# A minibinder against a Terrabacteria restriction endonuclease

The binder covered a surface of strands and loops on a restriction endonuclease from the Terrabacteria group. One part of that surface was crowded with charged side chains, while the other offered mostly uncharged residues and exposed backbone.

Target sequence: MPVIRIPDPIYKRLQALAVPFEDTPITVIEKLLNEYEARYQPQQVSETENYRVIEPDAVSNLHHTRVLRAVIGGQEIHQPNWNKIVDAAHEIAIRQGFSVEDLIKLTLSHVVKGEKINSGFHYLPEVNISIQGVDSNLAWRNTLHLMKNLKMPIEIYFEWRDKEGAAYPGEKGKFIWNAK

Starting binder sequence: NELKEIAREEIKLINQANSEADKIEKRHYKVVREDEKIDEKLAYKVSDLIDAISDFLSDQKKEAERILKQ

Structure prediction before any mutation:
Amino acid sequence: MPVIRIPDPIYKRLQALAVPFEDTPITVIEKLLNEYEARYQPQQVSETENYRVIEPDAVSNLHHTRVLRAVIGGQEIHQPNWNKIVDAAHEIAIRQGFSVEDLIKLTLSHVVKGEKINSGFHYLPEVNISIQGVDSNLAWRNTLHLMKNLKMPIEIYFEWRDKEGAAYPGEKGKFIWNAK
Amino acid sequence: NELKEIAREEIKLINQANSEADKIEKRHYKVVREDEKIDEKLAYKVSDLIDAISDFLSDQKKEAERILKQ
Repeated sequence: MPVIRIPDPIYKRLQALAVPFEDTPITVIEKLLNEYEARYQPQQVSETENYRVIEPDAVSNLHHTRVLRAVIGGQEIHQPNWNKIVDAAHEIAIRQGFSVEDLIKLTLSHVVKGEKINSGFHYLPEVNISIQGVDSNLAWRNTLHLMKNLKMPIEIYFEWRDKEGAAYPGEKGKFIWNAK
Repeated sequence: NELKEIAREEIKLINQANSEADKIEKRHYKVVREDEKIDEKLAYKVSDLIDAISDFLSDQKKEAERILKQ
């Protein structure tokens, strides 16, 4: 049976989540793991492929899509959406050694150093940049551009919502780009 | 049969809900675009709610269509 040491600040956070007289540290941890696993289960990709394969550079209308699964630079994105995909690509660039100044010159996204909270920007504290949010079409364009320059792979599975205005209502699509 | 007619009525309701959701989404983006002092974190949360509604309606419509094919 493994034994772990829990730092006091983390232990207090577990205590705050406990139901008095019902929970132990272990039952709180189990509840959190169950919640995480229920929330972060990747959408299963069927072996019988019903996905439209979209050429990376092809023009396609991604309005009214939702992301089912995304692997960006080999990293699985939890609860993915188009803006999280863009964020992950920019975080990878900085972790690969780009300065913020060099990233700004390379990316098609509007990026500034530090916190900016207006004009559609959101802050990424771990890398100290702010990125302007974009629609799904621009998110794909900007992610592909950056990942091509990083020579890192992309795997995105998505679907069009079953509603008027979607290019292929209710259908599924995928973008696969393999770095050489 | 009568259950399939109910499913058809539910699809009509879903289509109407999608139309109203699109109007709300357009209003949301207009507000965000025109108000340079808007709380961007709140705006993103509201956008997430709009997406959640659209996802739910899409899932329900697929289920209703499956029922009609039985």

In the starting design, a 70-residue minibinder, the later turns of helix 2 lay across the charged patch of target Arg66, Glu159, Arg161 and Asp162, and helix 1 reached target Lys163. The beginning of helix 2 met the target loop running from Ile117 to Gly120.

Every structure and every verdict on binding here came from computation, and none was measured. Each round tested a mutation on the incumbent, meaning the best design up to that point.

## Helix 2 along the target surface

Round 1 tested p.Glu65Lys near the end of helix 2, where the glutamate sat close to the like charge of target Asp162. Modelled in complex with the target, the variant was seemingly a stronger binder, and it became the incumbent. Lys65 formed a salt bridge with Asp162, so the gain probably came from turning repulsion into attraction.

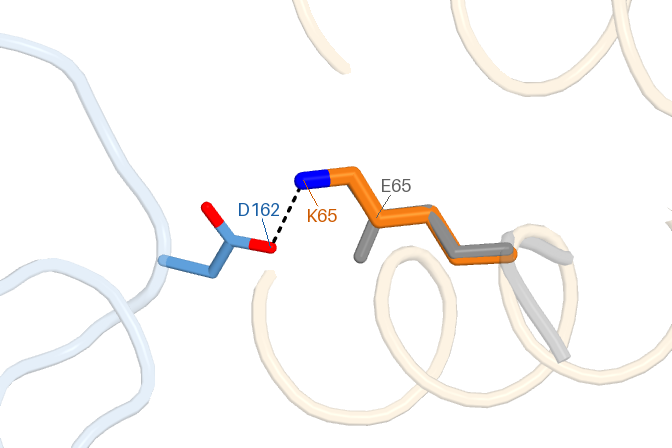
The p.Glu65Lys site beside target Asp162, with the old side chain in gray, the new one in orange and target residues in blue. Here and below, any dashes link polar atoms that lie close in one sampled model; the text counts only contacts that most of the models share.

Round 2 introduced p.Tyr44Val, replacing a tyrosine that rested against target His122 and hydrogen-bonded to the backbone of target Gly120 and Gly133. No real effect on affinity was predicted, and the tyrosine was retained. Valine made no lasting contact with the target, which suggested that the tyrosine's interactions added little net benefit in this design.

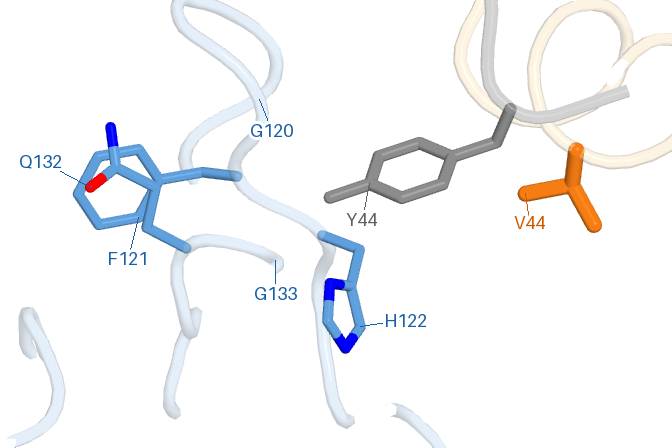
The p.Tyr44Val site with target Gly120, His122 and Gly133.

In round 3, p.Lys65Gln put a neutral amide in place of the lysine paired with target Asp162. With this mutation, predicted binding weakened, so Lys65 stayed. The variant could not be placed reliably on the target, but the result fitted the idea that a positive charge was useful here.

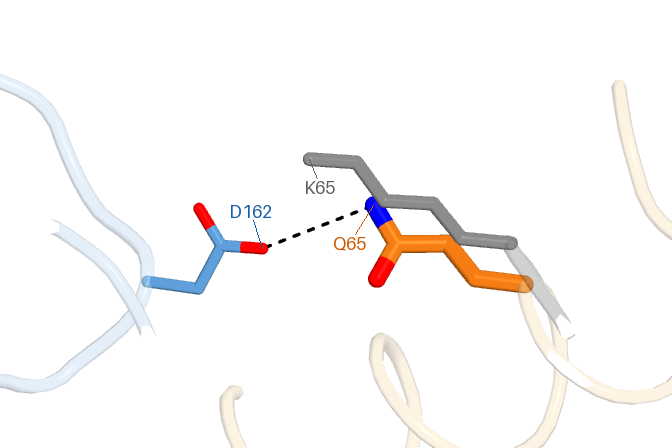
The p.Lys65Gln site and target Asp162.

Round 4 made p.Asp55Asn at an aspartate that leaned on target Arg66 and formed salt bridges with it and target Arg161. The variant was predicted to bind about as strongly as the incumbent and was not kept. Asparagine still lay against Arg66 and hydrogen-bonded to Arg161, so a neutral polar group of similar shape apparently sufficed.

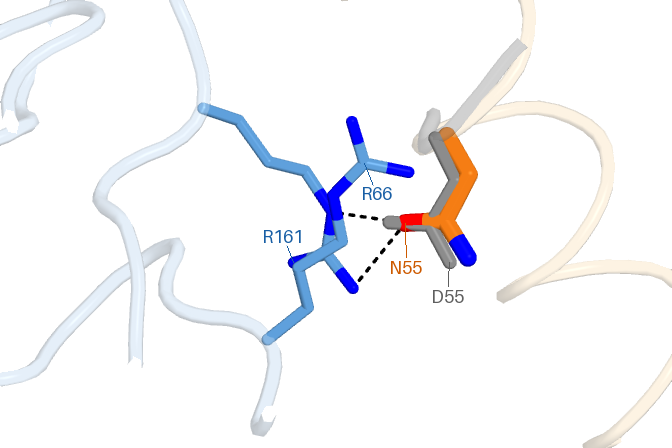
The p.Asp55Asn site with target Arg66 and Arg161.

Round 5 tested p.Lys61Ser, shortening a lysine that lay against target Asp162 and formed a salt bridge with it. The variant was expected to bind more tightly than the incumbent and replaced it. Ser61 stayed against Asp162 and hydrogen-bonded to it, while binder Lys62 and Lys65 also settled onto that aspartate. Farther away, binder Val32 gained a backbone-to-backbone hydrogen bond with target Gly120. The smaller residue may have let the binder sit closer.

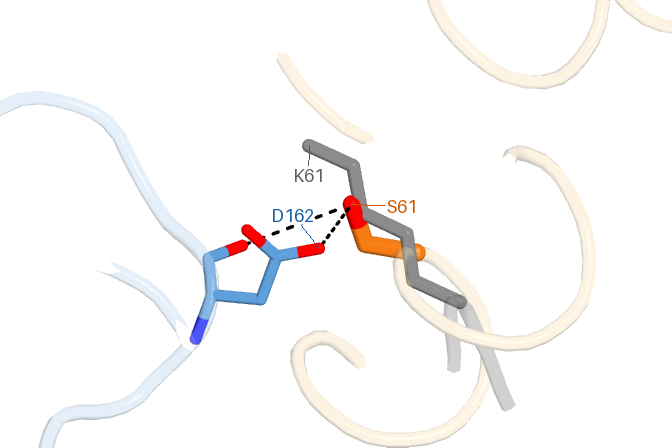
The p.Lys61Ser site next to target Asp162.

Round 6 introduced p.Lys62Arg. The lysine paired with target Glu159, touched target Asp162 and Gly170, and lay near the positive charge of target Arg66. The computed outcome was a less stable complex, and Lys62 was retained. Arginine preserved both the salt bridge and the proximity to Arg66 but lost the packing against Asp162 and Gly170. Its broader tip perhaps fitted this space less well, despite carrying the same charge.

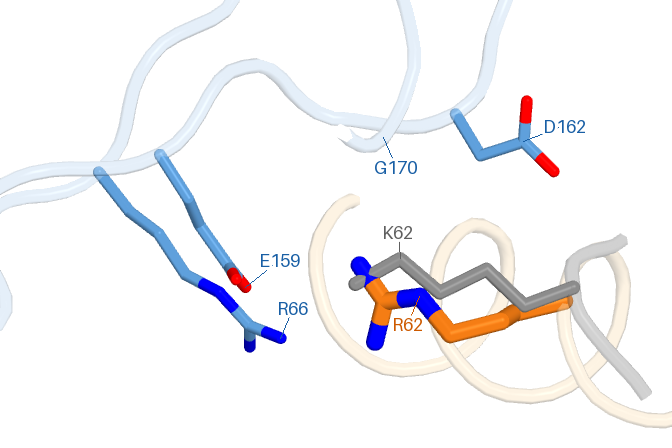
The p.Lys62Arg site among target Arg66, Glu159, Asp162 and Gly170.

In round 7, p.Ser58Phe replaced a serine that nestled against target Arg161 and hydrogen-bonded to the backbone of target Asp162. As modelled, the variant appeared to be a far weaker binder, and it was dropped. No dependable bound arrangement emerged. A phenyl ring cannot stand in for a hydroxyl in a hydrogen bond, and it was probably too large for a position so near the target's backbone.

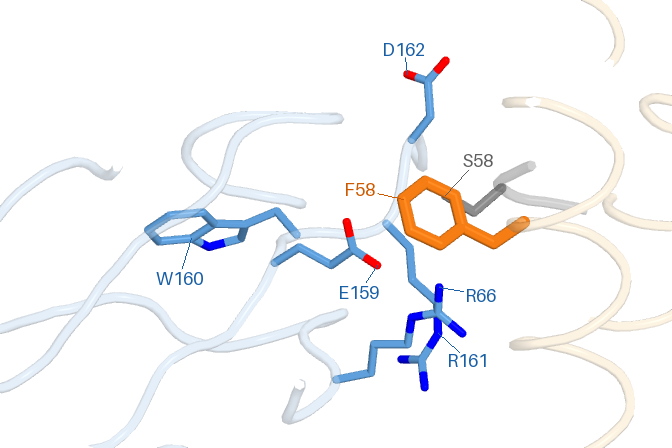
The p.Ser58Phe site with target Arg66, Glu159, Trp160, Arg161 and Asp162.

Round 8 tested p.Ser58Lys, exchanging the same serine, beside target Arg161 and Asp162, for a flexible, positive side chain. The predicted effect on affinity was severely detrimental, and Ser58 stayed. The binder's placement was again uncertain, so no new contacts could be trusted. Excess size was a plausible cause, possibly compounded by repulsion from Arg161.

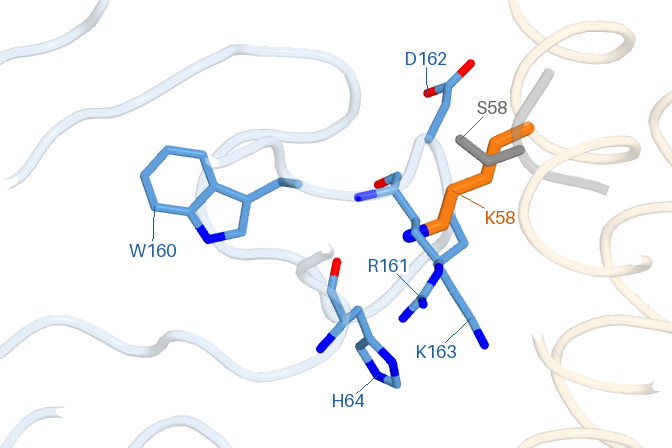
The p.Ser58Lys variant laid onto the earlier design's pose, near target His64, Arg161, Asp162 and Lys163.

## Helix 1, the connecting loop and the charged patch

Round 9 made p.Asn18Asp in helix 1, where the asparagine rested against target Lys163. With the aspartate, predicted binding weakened sharply, and the mutation was discarded. Asp18 kept that contact and added a salt bridge to Lys163. Elsewhere, binder Glu40 gained a backbone hydrogen bond with target Ile117 and contact with target His122, to which binder Tyr44 now hydrogen-bonded. These contacts did not explain the loss, a reminder that an added salt bridge need not improve a design.

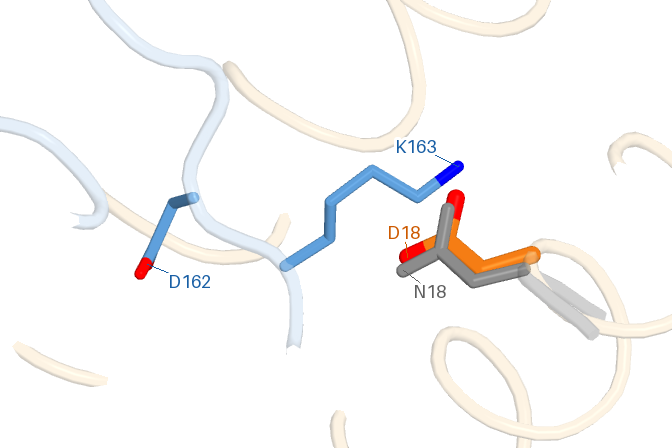
The p.Asn18Asp site with target Asp162 and Lys163.

Round 10 introduced p.Asp35Ser in the loop joining the binder's helices, where the aspartate only grazed target Asn118 and Ser119. The variant's computed binding was about as strong as that of the incumbent, which stayed in place. Ser35 made a backbone-to-backbone hydrogen bond with Ser119, but this added link seemed to contribute little.

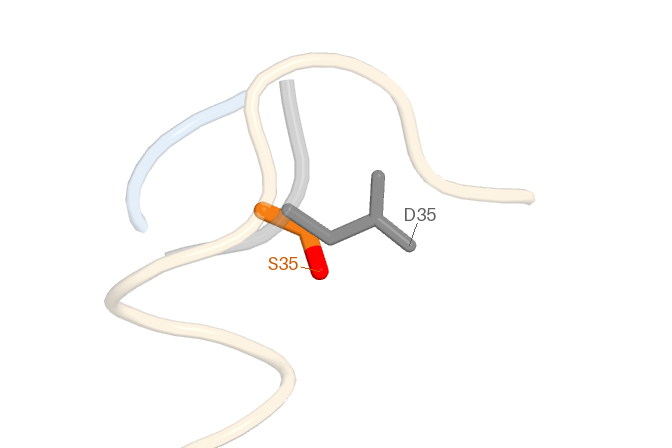
The p.Asp35Ser site, with no target residue near enough to be drawn.

In round 11, p.Asp59Glu lengthened an acidic residue of helix 2 that paired with target Arg66 and lay near the like charge of target Glu159. The variant was expected to bind about as well as the incumbent and was not adopted. Glu59 kept both relationships, although binder Lys62 no longer sat close to Arg66. Either acid apparently struck a similar balance between attraction and repulsion.

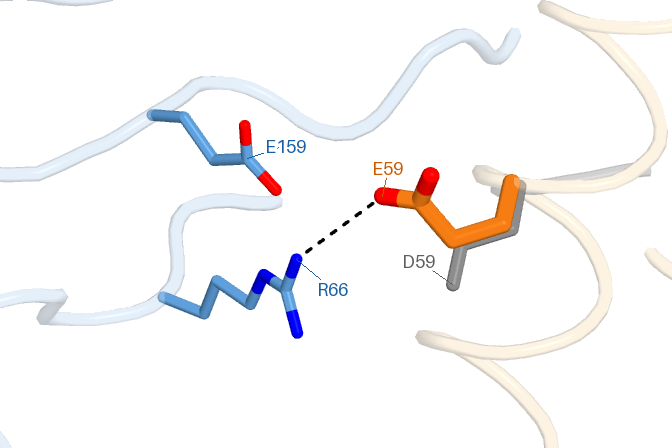
The p.Asp59Glu site with target Arg66 and Glu159.

## Around the target's Ile117 to Gly120 loop

Round 12 tested p.Glu40Leu at the beginning of helix 2, where the glutamate lay against target Ile117. The mutation left the predicted stability of the complex essentially unchanged and was not carried forward. Leucine leaned on Ile117 too, so offering a hydrophobic partner to that isoleucine seemed to bring no advantage.

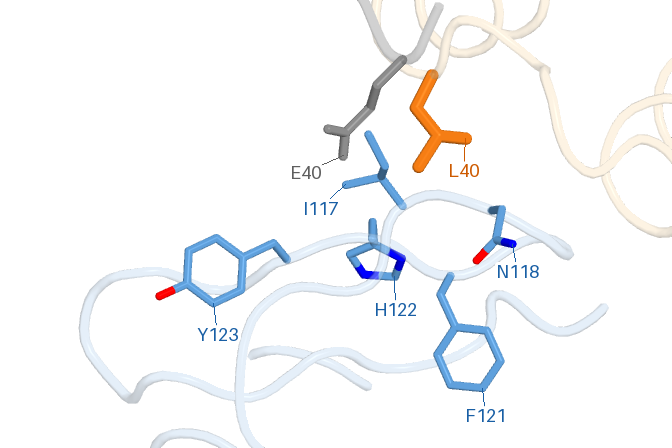
The p.Glu40Leu site with target Ile117, Asn118 and His122.

Round 13 made p.Arg33Leu at the end of helix 1, replacing an arginine that lay along target Gln132 and hydrogen-bonded to it. In the modelled complex, the variant was seemingly no different as a binder, and Arg33 remained. Leucine only brushed target Ser119, Gly120 and Gln132, suggesting that the arginine's hydrogen bond was dispensable.

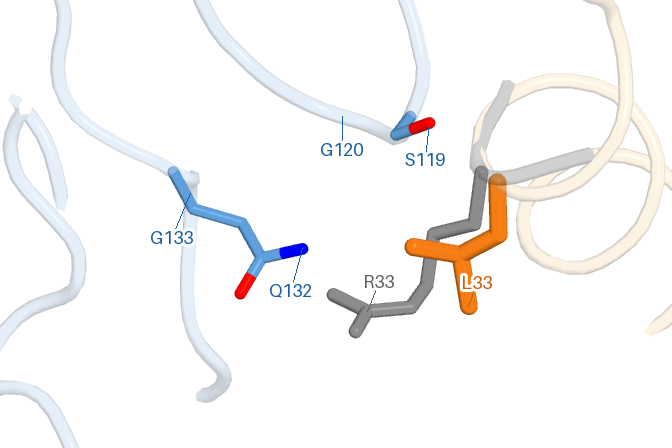
The p.Arg33Leu site with target Ser119, Gly120, Gln132 and Gly133.

Round 14 introduced p.Glu40Gly, removing the side chain that rested on target Ile117. The predicted effect on affinity was beneficial, and the variant became the incumbent. Gly40 scarcely reached Ile117, but binder Tyr44 gained hydrogen bonds to target His122 and the backbone of target Gly120. Since leucine had also removed the charge without benefit, the likelier explanation was that glycine's small size or backbone freedom let this end of the helix settle differently.

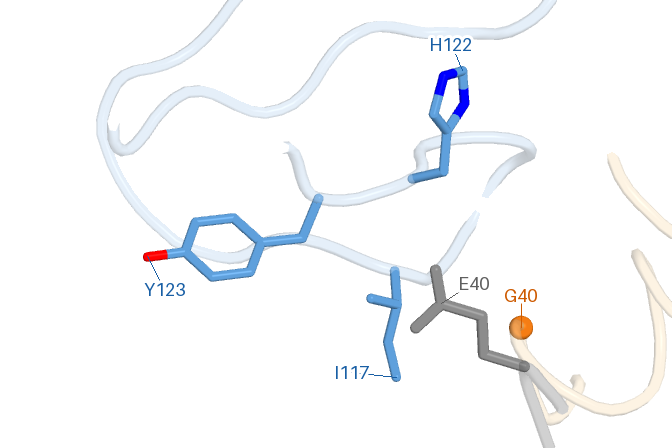
The p.Glu40Gly site with target Ile117, His122 and Tyr123.

In round 15, p.Tyr29Lys changed a helix 1 residue that had no consistent contact with the target. With the lysine, predicted binding held steady, and the incumbent stood. Lys29 likewise found no regular partner, which probably explained the tolerance. A salt bridge appeared between binder Asp51 and target Arg161 without evident benefit.

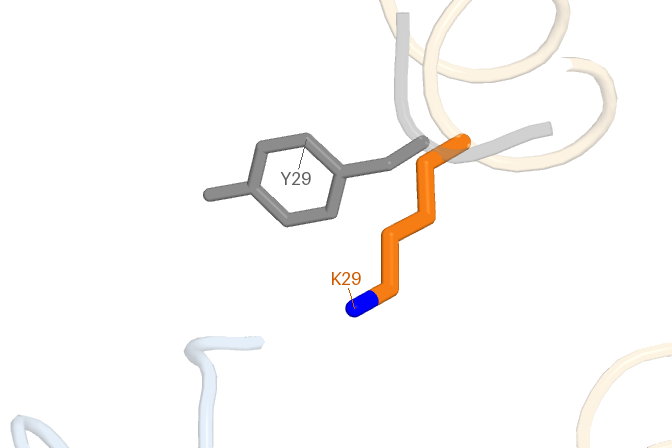
The p.Tyr29Lys site, with no target residue within drawing range.

Round 16 tested p.Ile38Gly in the connecting loop, where the isoleucine made only glancing contact with target Asn118. The variant was computed to bind about as strongly as the incumbent and was set aside. Gly38 skimmed target Ile117 and Asn118, and binder Asp35 gained a backbone-to-backbone hydrogen bond with target Ser119. The isoleucine side chain had apparently done little for the interface.

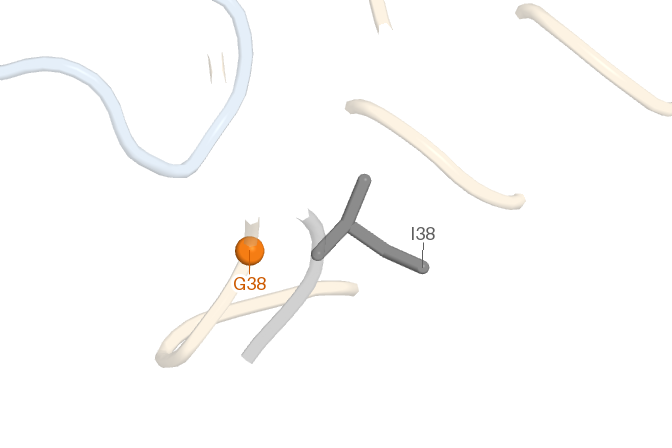
The p.Ile38Gly site, with no target residue close enough to appear.

## Helix 2 against the target's backbone

Round 17 made p.Ser58Asp at the serine that touched target Arg161 and hydrogen-bonded to the backbone of target Asp162. The variant was expected to bind far less tightly than the incumbent and was rejected. Asp58 kept both contacts and formed a salt bridge against target Arg66, but it also came near the negative charge of target Glu159. Binder Asp59 was no longer close to Glu159, and binder Ser61 lost its hydrogen bond and packing with Asp162. As with phenylalanine and lysine, a residue larger than serine probably disturbed a close fit, here perhaps with added repulsion.

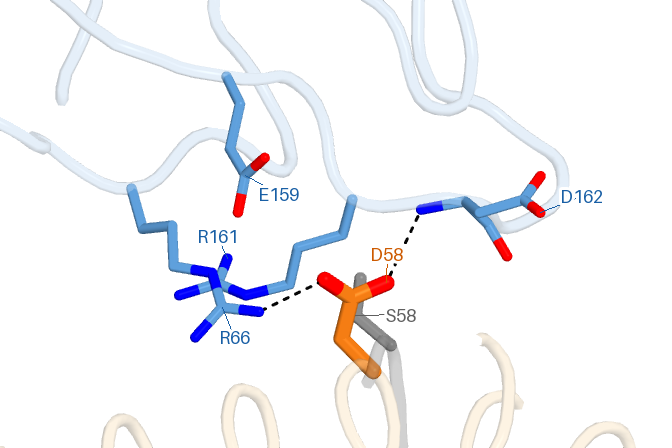
The p.Ser58Asp site among target Arg66, Glu159, Arg161 and Asp162.

Round 18 introduced p.Tyr44Arg. In the incumbent, the tyrosine lay against target Gly120 and His122 and hydrogen-bonded to both. The mutation was predicted to destabilize the complex, and Tyr44 was kept. Arg44 touched target Asn83 and His122 and formed a salt bridge with target Asp87. Binder Asp51 paired with target Arg161, while binder Arg33 lost its hold on target Gln132. Valine had been tolerated at position 44 in an earlier incumbent, so the cost may have come from arginine shifting the local fit, beyond any loss of the tyrosine's contacts.

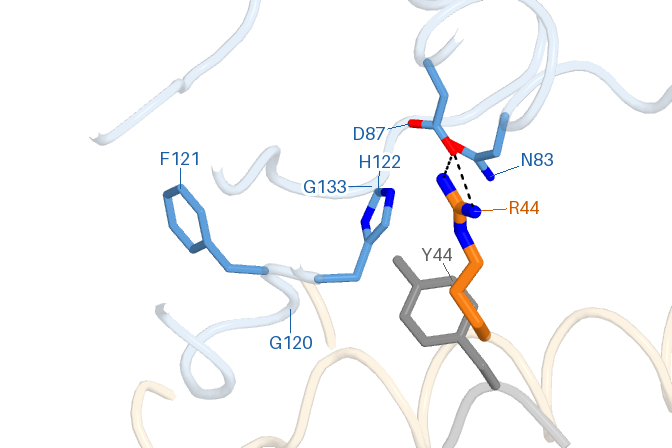
The p.Tyr44Arg site with target Asn83, Asp87, Gly120 and His122.

## The whole interface

The best design overall was the incumbent from round 14, p.Glu40Gly/p.Lys61Ser/p.Glu65Lys. Its predicted binding was far better than that of the starting design, and its interface was modelled with confidence.

Final binder sequence: NELKEIAREEIKLINQANSEADKIEKRHYKVVREDEKIDGKLAYKVSDLIDAISDFLSDQSKEAKRILKQ

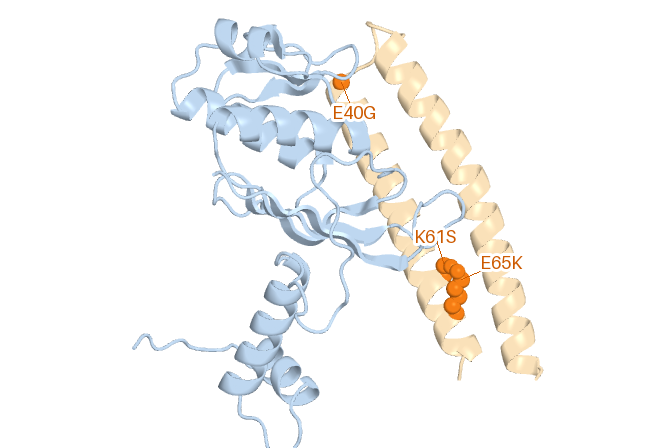
The whole final complex, with the target in pale blue, the binder in pale orange and the side chains changed by p.Glu40Gly/p.Lys61Ser/p.Glu65Lys as orange spheres.

The predictions favored a binder whose second helix fitted closely against target Glu159, Arg161 and Asp162. On the binder, that meant small polar serines at positions 58 and 61, a lysine at 62 to pair with Glu159, and a lysine at 65 to meet the charge of Asp162. Beside target Lys163, neutral asparagine was strongly preferred to aspartate at binder position 18. Facing the target's arginines, binder position 55 accepted aspartate or asparagine, and 59 accepted either acid.

At the other end of the interface, the predictions favored glycine at binder position 40, with Tyr44 reaching target Gly120 and His122. Binder positions 29, 33, 35 and 38 each tolerated the one substitution tried.

The changes to avoid, on these predictions, were above all a larger residue at binder position 58 and aspartate at 18, followed by arginine at 44 or 62 and loss of the positive charge at 65. New salt bridges appeared in several variants with weaker predicted binding, so charge pairing seemed to help on this target only where the side chain also suited its surroundings.